Engineer: What is the target, and where does the antibody sit on it?

Analyst: It is eL33, a protein of the large ribosomal subunit of Tetrahymena thermophila. The site consists mostly of strands, with adjoining loops and a little helix. The structures and binding effects discussed here are all predictions, not measurements.

Engineer: The target sequence is: MAKTSTSPVAPTRLWVKAAFTGFRRSKHTQNSNQALLKLQNVNTKEDVAFYQGKRVVYIYKGQKKNGSNYRTIWGRIGKAHGNNGVAVARFAHNLPPQAIGSVLRVMLYPNRA

The starting antibody Fv is: VH: QVQLVQSGAEVKKPGASVKVSCKASGYTFTSYAIHWVRQAPGQGLEWMGYIYISRGDTKYNEKFKGKATMTSDTSASTAYMELSSLRSDDTAVYYCAREDYKIEGLDYWGQGTTVTVSS VL: DIVMTQSPSTLSASVGDRVTITCKASQSVLKTLAWYQQKPGKAPKLLISDASNLESGVPSRFSGSGSGTEFTLTISSLQPDDFATYFCQQYWDEPYTFGQGTKLEIK

This is the structural model for those sequences.
């Protein structure tokens, strides 16, 4: 018998905020697909581990004409960057540089297995 | 069209309780949070907290913990806020407002409910 | 708590003027700032979200800018309908807090 979780459930907002602080850089590399995210109220490298593998979304306005034309770029939380609650995240499409300073949403559930 | 309709004005004596209702229509009630905001006469706006309707999870401004209780009835598409042990400085207009699911701005507001506490 | 301080508290201006209202946060709220308009006896109305995103149906003479700790609301050419009280609100960290308000009066 196939496992079914077919009950439609109204969306539950279960996420935490993260600040997009910049792109990860090496001395010769622009790693635009690797974003540095400061997780709100996460202050240690150990606390970042809980968030590894969680989905993260950048929500932005695509076209002003409708006001409801919000668009998304999805990514995932990777490993800690340093010891102060910053994580590296990779996104399906590179975040635009003007998104630096924006708030992203880190989804707490479900983590894709 | 999205609409939030609140219950009517209340006059209460100190020590009493009041329960303000906020009936939602024109959208999927369980997909949004409802915030409560108060405005004392001649004053600015003060955030009291919110309830995430789908799970019933609440967050309160610490100032209002023990004073305010936020609940909902999903079958009636209605949010409630109960104020207990009323004092004269609880006199205010109380608003419910819907949080936009993407940006957290309060995009639709009820008309407000005036609660007057006097002896 | 993040304190939001608006200036000025009261602003007198004439129709056609360009006006600017400022909002200062006690710590960075990034871009998580909204502006509301409130007329006497009415509920607040959302004008701008995320510091600069104009809400649907809001006239284009309204604009917002800023990030971090300093934000502005600008009305490029004041109309009679714009005389009201304006509030900023941060929603970076709880409790979410409003500025004390700026009353925009006809001169």

Analyst: Antibody residues carry HC for the heavy chain or LC for the light chain, and unprefixed residues belong to the target. Numbering is sequential along each chain. Each design is made from, and compared with, the best so far, the incumbent.

Engineer: LC Trp92, in CDR-L3, rests against target Lys17, Gln40 and Val103, and its backbone hydrogen-bonds to the first two. Does LC Trp92 to Tyr improve complementarity?

Analyst: No, predicted binding is about unchanged, so the incumbent stays. Tyrosine keeps both backbone bonds but packs against only Val103. A smaller aromatic ring appears sufficient.

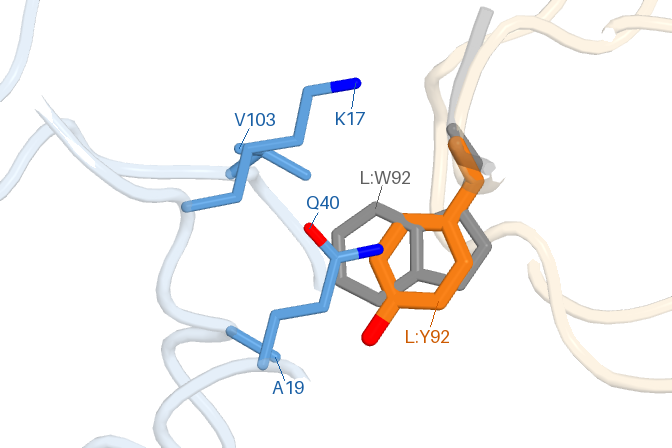
LC Trp92 to Tyr, with the old side chain gray, the new one orange, and target Lys17, Gln40 and Val103 blue. Here and below, any dashes link polar atoms that lie close in one sampled model; the text follows the consensus of the predictions, so the two can differ.

Engineer: HC Arg55, in CDR-H2, lies against target Leu14. If HC Arg55 to Tyr were made, would binding suffer?

Analyst: Yes, it is predicted to. The tyrosine cannot be placed reliably, so there are no contacts to explain the loss.

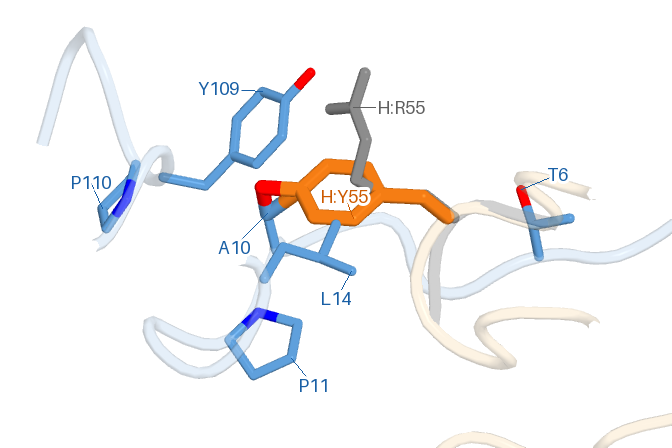
HC Arg55 to Tyr near target Pro11 and Leu14, with the old binder laid onto the new pose.

Engineer: HC Thr30, in CDR-H1, has no lasting contact with the target. Verdict on HC Thr30 to Arg?

Analyst: Neutral, by prediction. Arginine finds no steady partner either, which probably explains why its length and charge matter little.

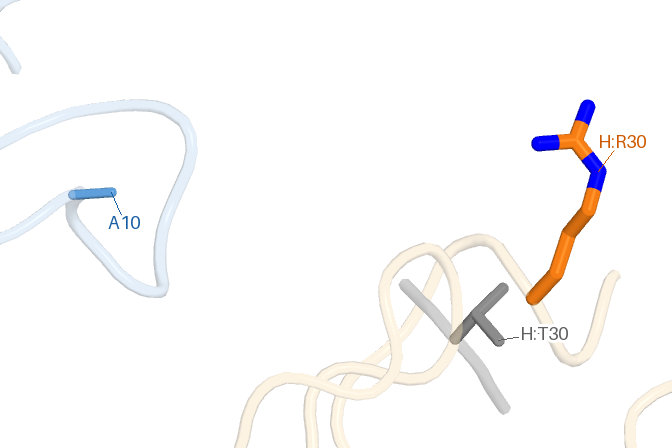
HC Thr30 to Arg, with target Ala10.

Engineer: HC Glu104, in CDR-H3, forms salt bridges with target Arg13 and Lys17 and touches Trp15. Tell me if HC Glu104 to Asp compromises binding.

Analyst: Yes, predicted binding is compromised, and the new pose is uncertain. Aspartate keeps the charge but is one methylene shorter, so it may lack the reach needed between these basic residues.

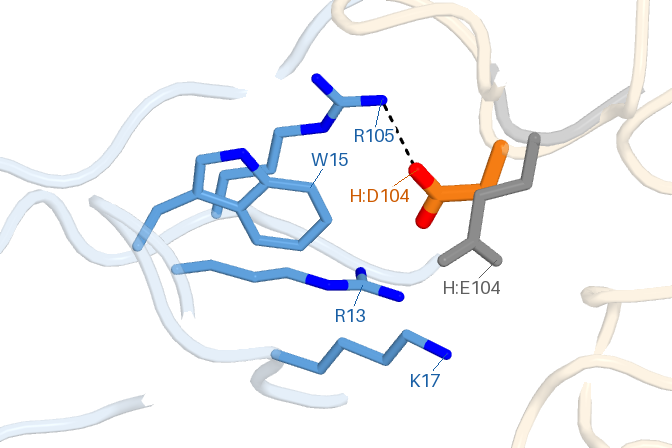
HC Glu104 to Asp, with target Arg13, Trp15 and Lys17.

Engineer: HC Lys102, in the same loop, leans on target Tyr70, and its backbone hydrogen-bonds to Arg105. Does HC Lys102 to Tyr improve the fit?

Analyst: Yes, predicted binding improves, and this becomes the incumbent. Tyrosine keeps both contacts and also reaches Ile59, while LC Lys31 settles against Gly101. An uncharged side chain may suit this hydrophobic patch beside an arginine, provided its shape fits.

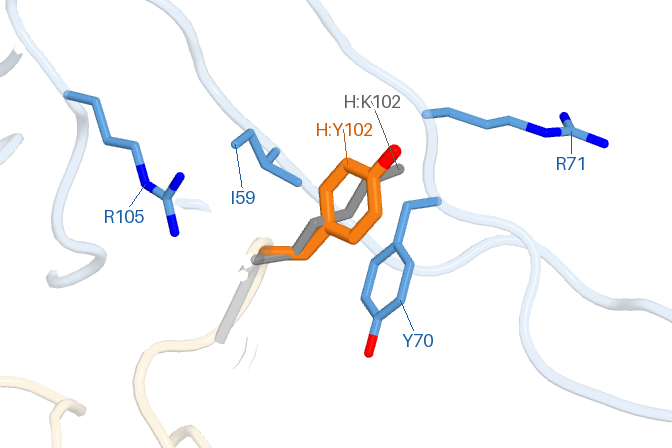
HC Lys102 to Tyr, with target Ile59, Tyr70 and Arg105.

Engineer: HC Asp57, in CDR-H2, touches target Pro11 and Thr12. Would binding suffer with HC Asp57 to Met?

Analyst: No, it is expected to hold steady, and the incumbent stays. Methionine touches the same pair, suggesting that this contact does not need a negative charge.

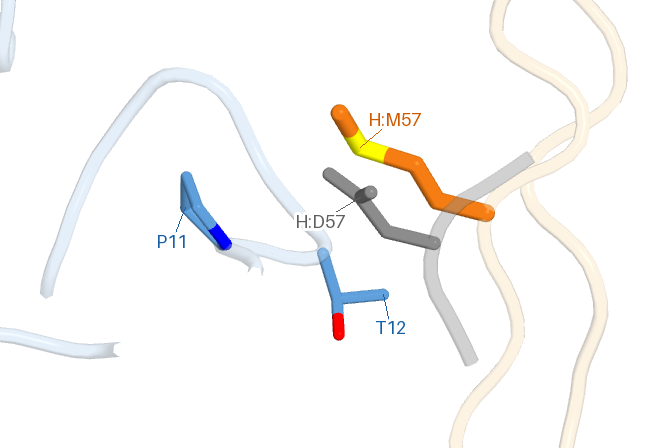
HC Asp57 to Met, with target Pro11 and Thr12.

Engineer: LC Lys31, in CDR-L1, hydrogen-bonds to the backbone of target Gln98 and rests on Gly101. Verdict on LC Lys31 to Ser?

Analyst: Detrimental, as modelled. Serine only grazes Gly101 and Ser102. Elsewhere, HC Tyr102 loses its bond to Arg105 and HC Glu104 its bridge to Arg13. Serine is probably too short to hold this stretch of target backbone.

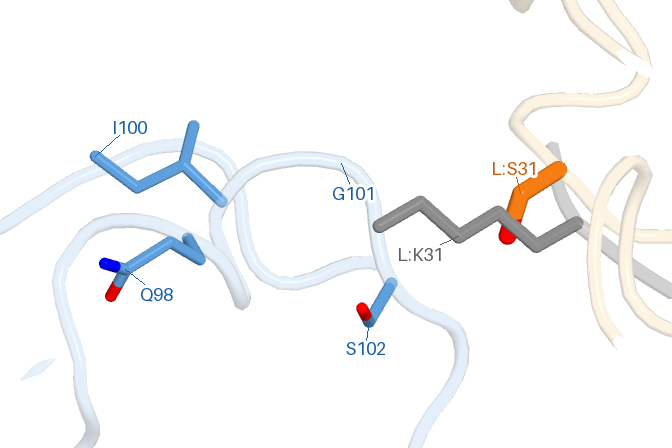
LC Lys31 to Ser, with target Gln98, Gly101 and Ser102.

Engineer: Starting from that same lysine and its contacts, tell me if LC Lys31 to Tyr compromises binding.

Analyst: No, predicted binding is intact, though the incumbent stays. The pose shifts, and tyrosine lies against Ser102 and Val103, hydrogen-bonding to the latter's backbone. Other contacts are traded too, but it seems that either long side chain can reach a backbone partner where serine cannot.

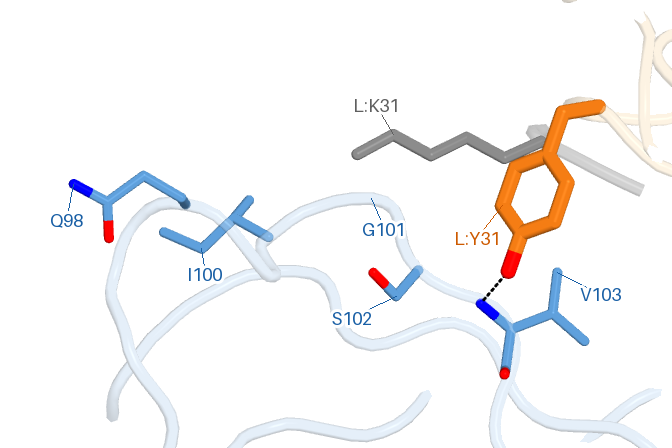
LC Lys31 to Tyr, with target Gln98, Ser102 and Val103.

Engineer: HC Tyr102 covers target Ile59 and Tyr70, with its backbone bonded to Arg105. Does HC Tyr102 to Ile improve complementarity?

Analyst: No, computed binding is about the same, so tyrosine stays. Isoleucine keeps Tyr70 and Arg105 but misses Ile59. In a shifted pose, both salt bridges to Arg13 disappear, while the heavy chain gains packing along Pro11, Thr12 and Arg13, which may compensate. Neither the ring nor the Ile59 contact looks indispensable.

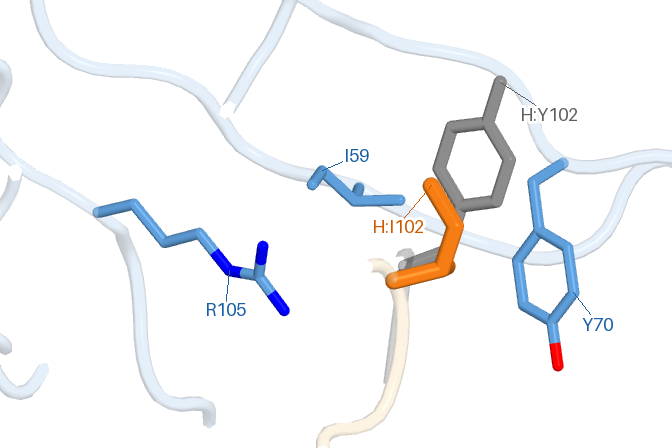
HC Tyr102 to Ile, with target Ile59, Tyr70 and Arg105.

Engineer: LC Trp92 still lies against target Lys17, Gln40 and Val103, with a backbone bond to Gln40. If LC Trp92 to Thr were made, would binding suffer?

Analyst: Yes, predicted binding would suffer. The pose moves, and threonine makes only a backbone hydrogen bond to Lys17. Since tyrosine is tolerated, the position probably needs enough bulk to reach Val103.

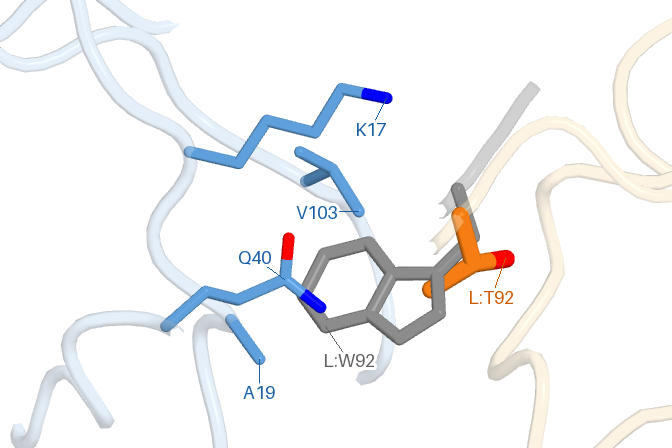
LC Trp92 to Thr, with target Lys17, Gln40 and Val103.

Engineer: Back to HC Tyr102 and its target partners Ile59, Tyr70 and Arg105. Verdict on HC Tyr102 to Leu?

Analyst: Detrimental, in the prediction, although leucine keeps all three. HC Glu104 loses its bridge to Arg13 and LC Lys31 its bond to Gln98, while LC Glu55 gains a bridge to Lys61. The isoleucine design tolerates those same losses, so the contacts do not explain the difference well.

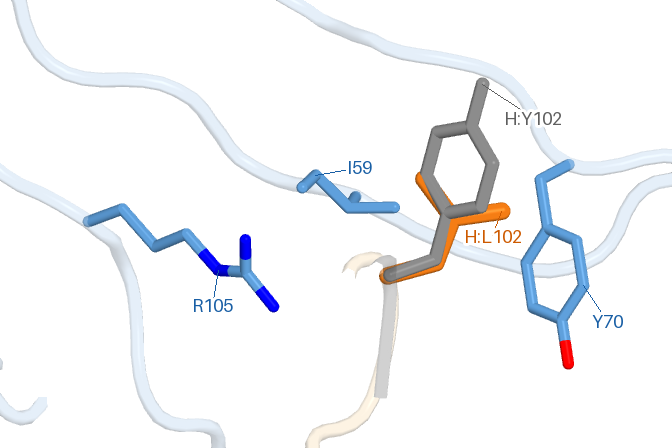
HC Tyr102 to Leu, with target Ile59, Tyr70 and Arg105.

Engineer: HC Glu99, in CDR-H3, forms a salt bridge with target Arg13. Tell me if HC Glu99 to Asp compromises binding.

Analyst: Yes, and the predicted loss is large. No dependable pose emerges, so the reason is tentative, but as at HC Glu104, the shorter acid may hold its charge in the wrong place.

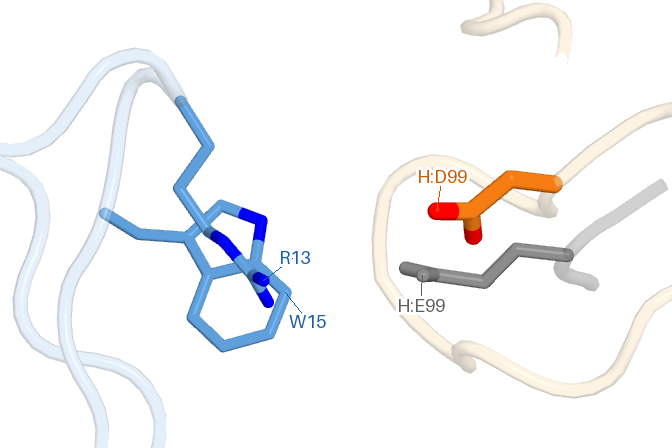
HC Glu99 to Asp, with target Arg13 and Trp15.

Engineer: HC Lys59, in CDR-H2, just brushes target Thr12. Does HC Lys59 to Ile improve the fit?

Analyst: No, predicted binding worsens. Isoleucine sits more fully against Thr12 and HC Glu104 gains packing with Arg13, while LC Lys31 loses Gly101. These changes give no clear reason for the decline.

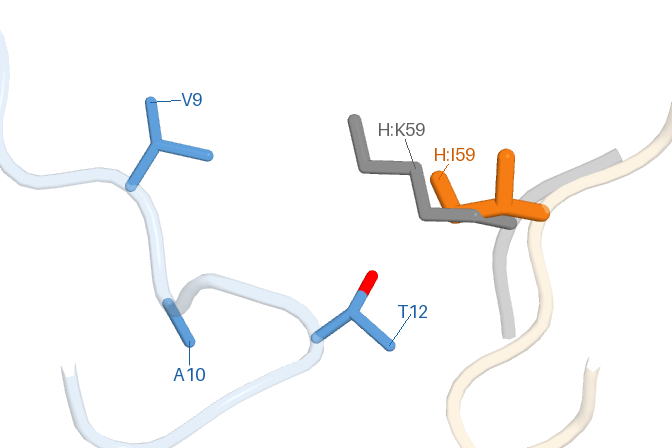
HC Lys59 to Ile, with target Val9, Ala10 and Thr12.

Engineer: In this incumbent, HC Arg55 only skims target Leu14. Would binding suffer with HC Arg55 to Phe?

Analyst: Yes, it is expected to. Yet the phenylalanine and HC Tyr52 both pack against Leu14, and HC Asp57 gains hydrogen bonds to the backbone of Thr12 and Arg13. The contacts leave the loss unexplained, but both aromatic replacements here fare worse than arginine.

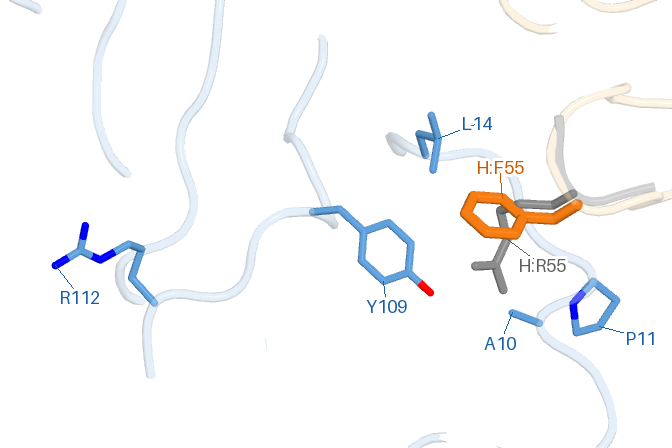
HC Arg55 to Phe, with target Pro11, Leu14 and Tyr109.

Engineer: HC Tyr50, in CDR-H2, lies against target Thr12 and Arg13 and hydrogen-bonds to the latter. Verdict on HC Tyr50 to Leu?

Analyst: Detrimental, as computed. Leucine makes no lasting contact, the pose shifts, and both salt bridges to Arg13 go, along with the bond from HC Tyr102 to Arg105. Tyrosine's ring and hydroxyl may help position Arg13 for the glutamates.

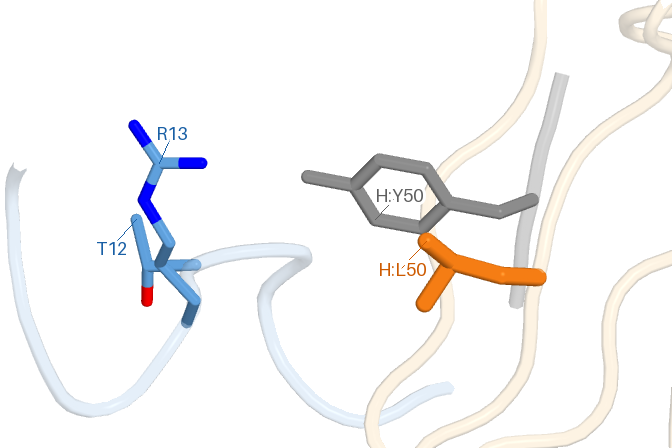
HC Tyr50 to Leu, with target Thr12 and Arg13.

Engineer: LC Thr32, in CDR-L1, touches target Val103. Tell me if LC Thr32 to Asp compromises binding.

Analyst: It doesn't; it strengthens predicted binding and joins HC Tyr102 in the incumbent. Aspartate keeps the Val103 contact and adds a salt bridge to Lys17. That charge pairing probably outweighs the packing lost between LC Lys31 and Gly101.

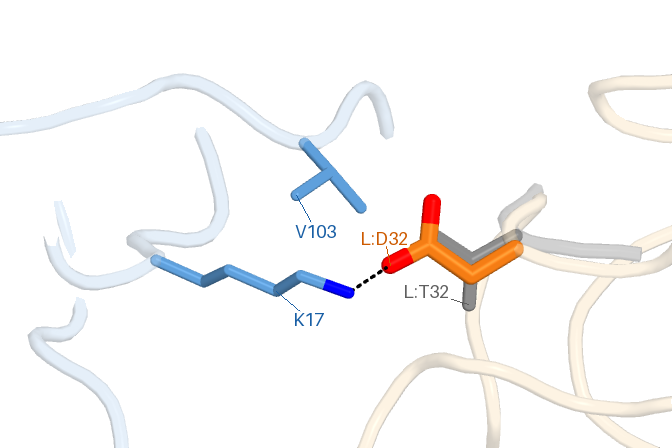
LC Thr32 to Asp, with target Lys17 and Val103.

Engineer: HC Ile103, in CDR-H3, rests against target Tyr70. Does HC Ile103 to Asn improve complementarity?

Analyst: Yes, modelled binding improves, and the replacement is carried forward. Asparagine exchanges that packing for a hydrogen bond to Tyr70. A tyrosine offers a hydroxyl as well as a ring, and with HC Tyr102 already supplying packing, a polar partner may be more useful here.

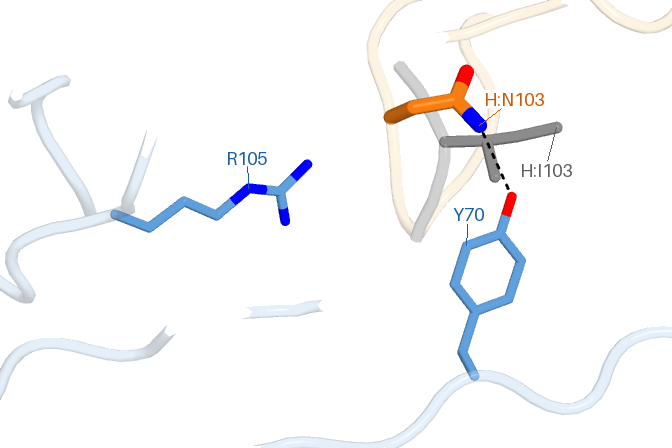
HC Ile103 to Asn, with target Tyr70 and Arg105.

Engineer: LC Leu30, in CDR-L1, touches target Ala19 and Val103. If LC Leu30 to Tyr were made, would binding suffer?

Analyst: No, predicted binding would actually improve, and this becomes the incumbent. Tyrosine keeps only Ala19, but neighbouring LC Lys31 gains a hydrogen bond to the backbone of Ile100, plus packing and a backbone-to-backbone bond with Gly101. The benefit may come from better seating of the loop.

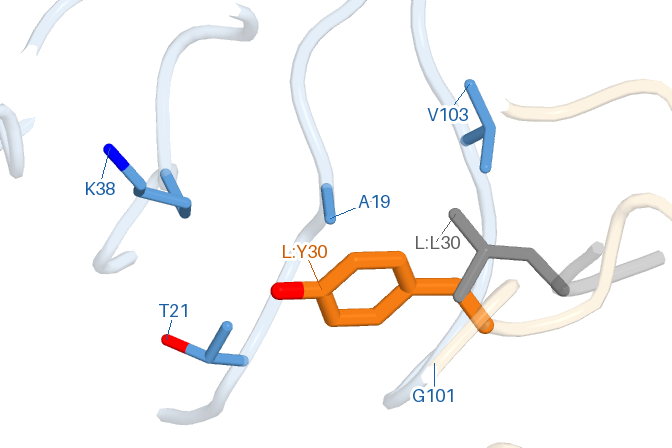
LC Leu30 to Tyr, with target Ala19, Gly101 and Val103.

Engineer: Which design is best overall?

Analyst: This incumbent, which combines HC Lys102 to Tyr, HC Ile103 to Asn, LC Leu30 to Tyr and LC Thr32 to Asp. It is predicted to bind far better than the start, and its interface is modelled with confidence.

Its sequence is: VH: QVQLVQSGAEVKKPGASVKVSCKASGYTFTSYAIHWVRQAPGQGLEWMGYIYISRGDTKYNEKFKGKATMTSDTSASTAYMELSSLRSDDTAVYYCAREDYYNEGLDYWGQGTTVTVSS VL: DIVMTQSPSTLSASVGDRVTITCKASQSVYKDLAWYQQKPGKAPKLLISDASNLESGVPSRFSGSGSGTEFTLTISSLQPDDFATYFCQQYWDEPYTFGQGTKLEIK

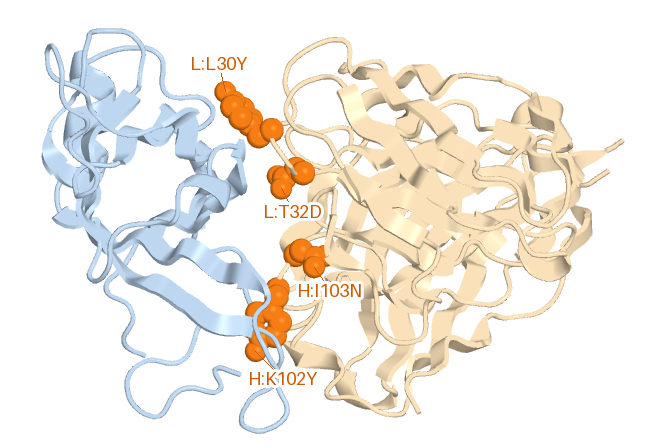
The whole final complex, with the target pale blue, the binder pale orange, and side chains that differ from the start as orange spheres.

Engineer: So what does this target want from a binder?

Analyst: The predictions favor acids facing target Arg13 and Lys17: the long HC Glu99 and HC Glu104, joined by LC Asp32, with HC Tyr50 against Arg13. Around target Tyr70, they favor packing from HC Tyr102, whose backbone also bonds to Arg105, and a hydrogen bond from HC Asn103. Isoleucine can stand in for HC Tyr102.

On the light chain, they favor LC Tyr30 against target Ala19, lysine or tyrosine at LC position 31 to reach the target's backbone, and tryptophan or tyrosine at LC position 92 against Val103.

They disfavor shortening either glutamate, especially HC Glu99, and putting small side chains at LC positions 31 and 92. They also disfavor leucine at HC positions 50 and 102, aromatics at HC position 55 and isoleucine at HC position 59. Added hydrophobic contact alone does not ensure better predicted binding at this site.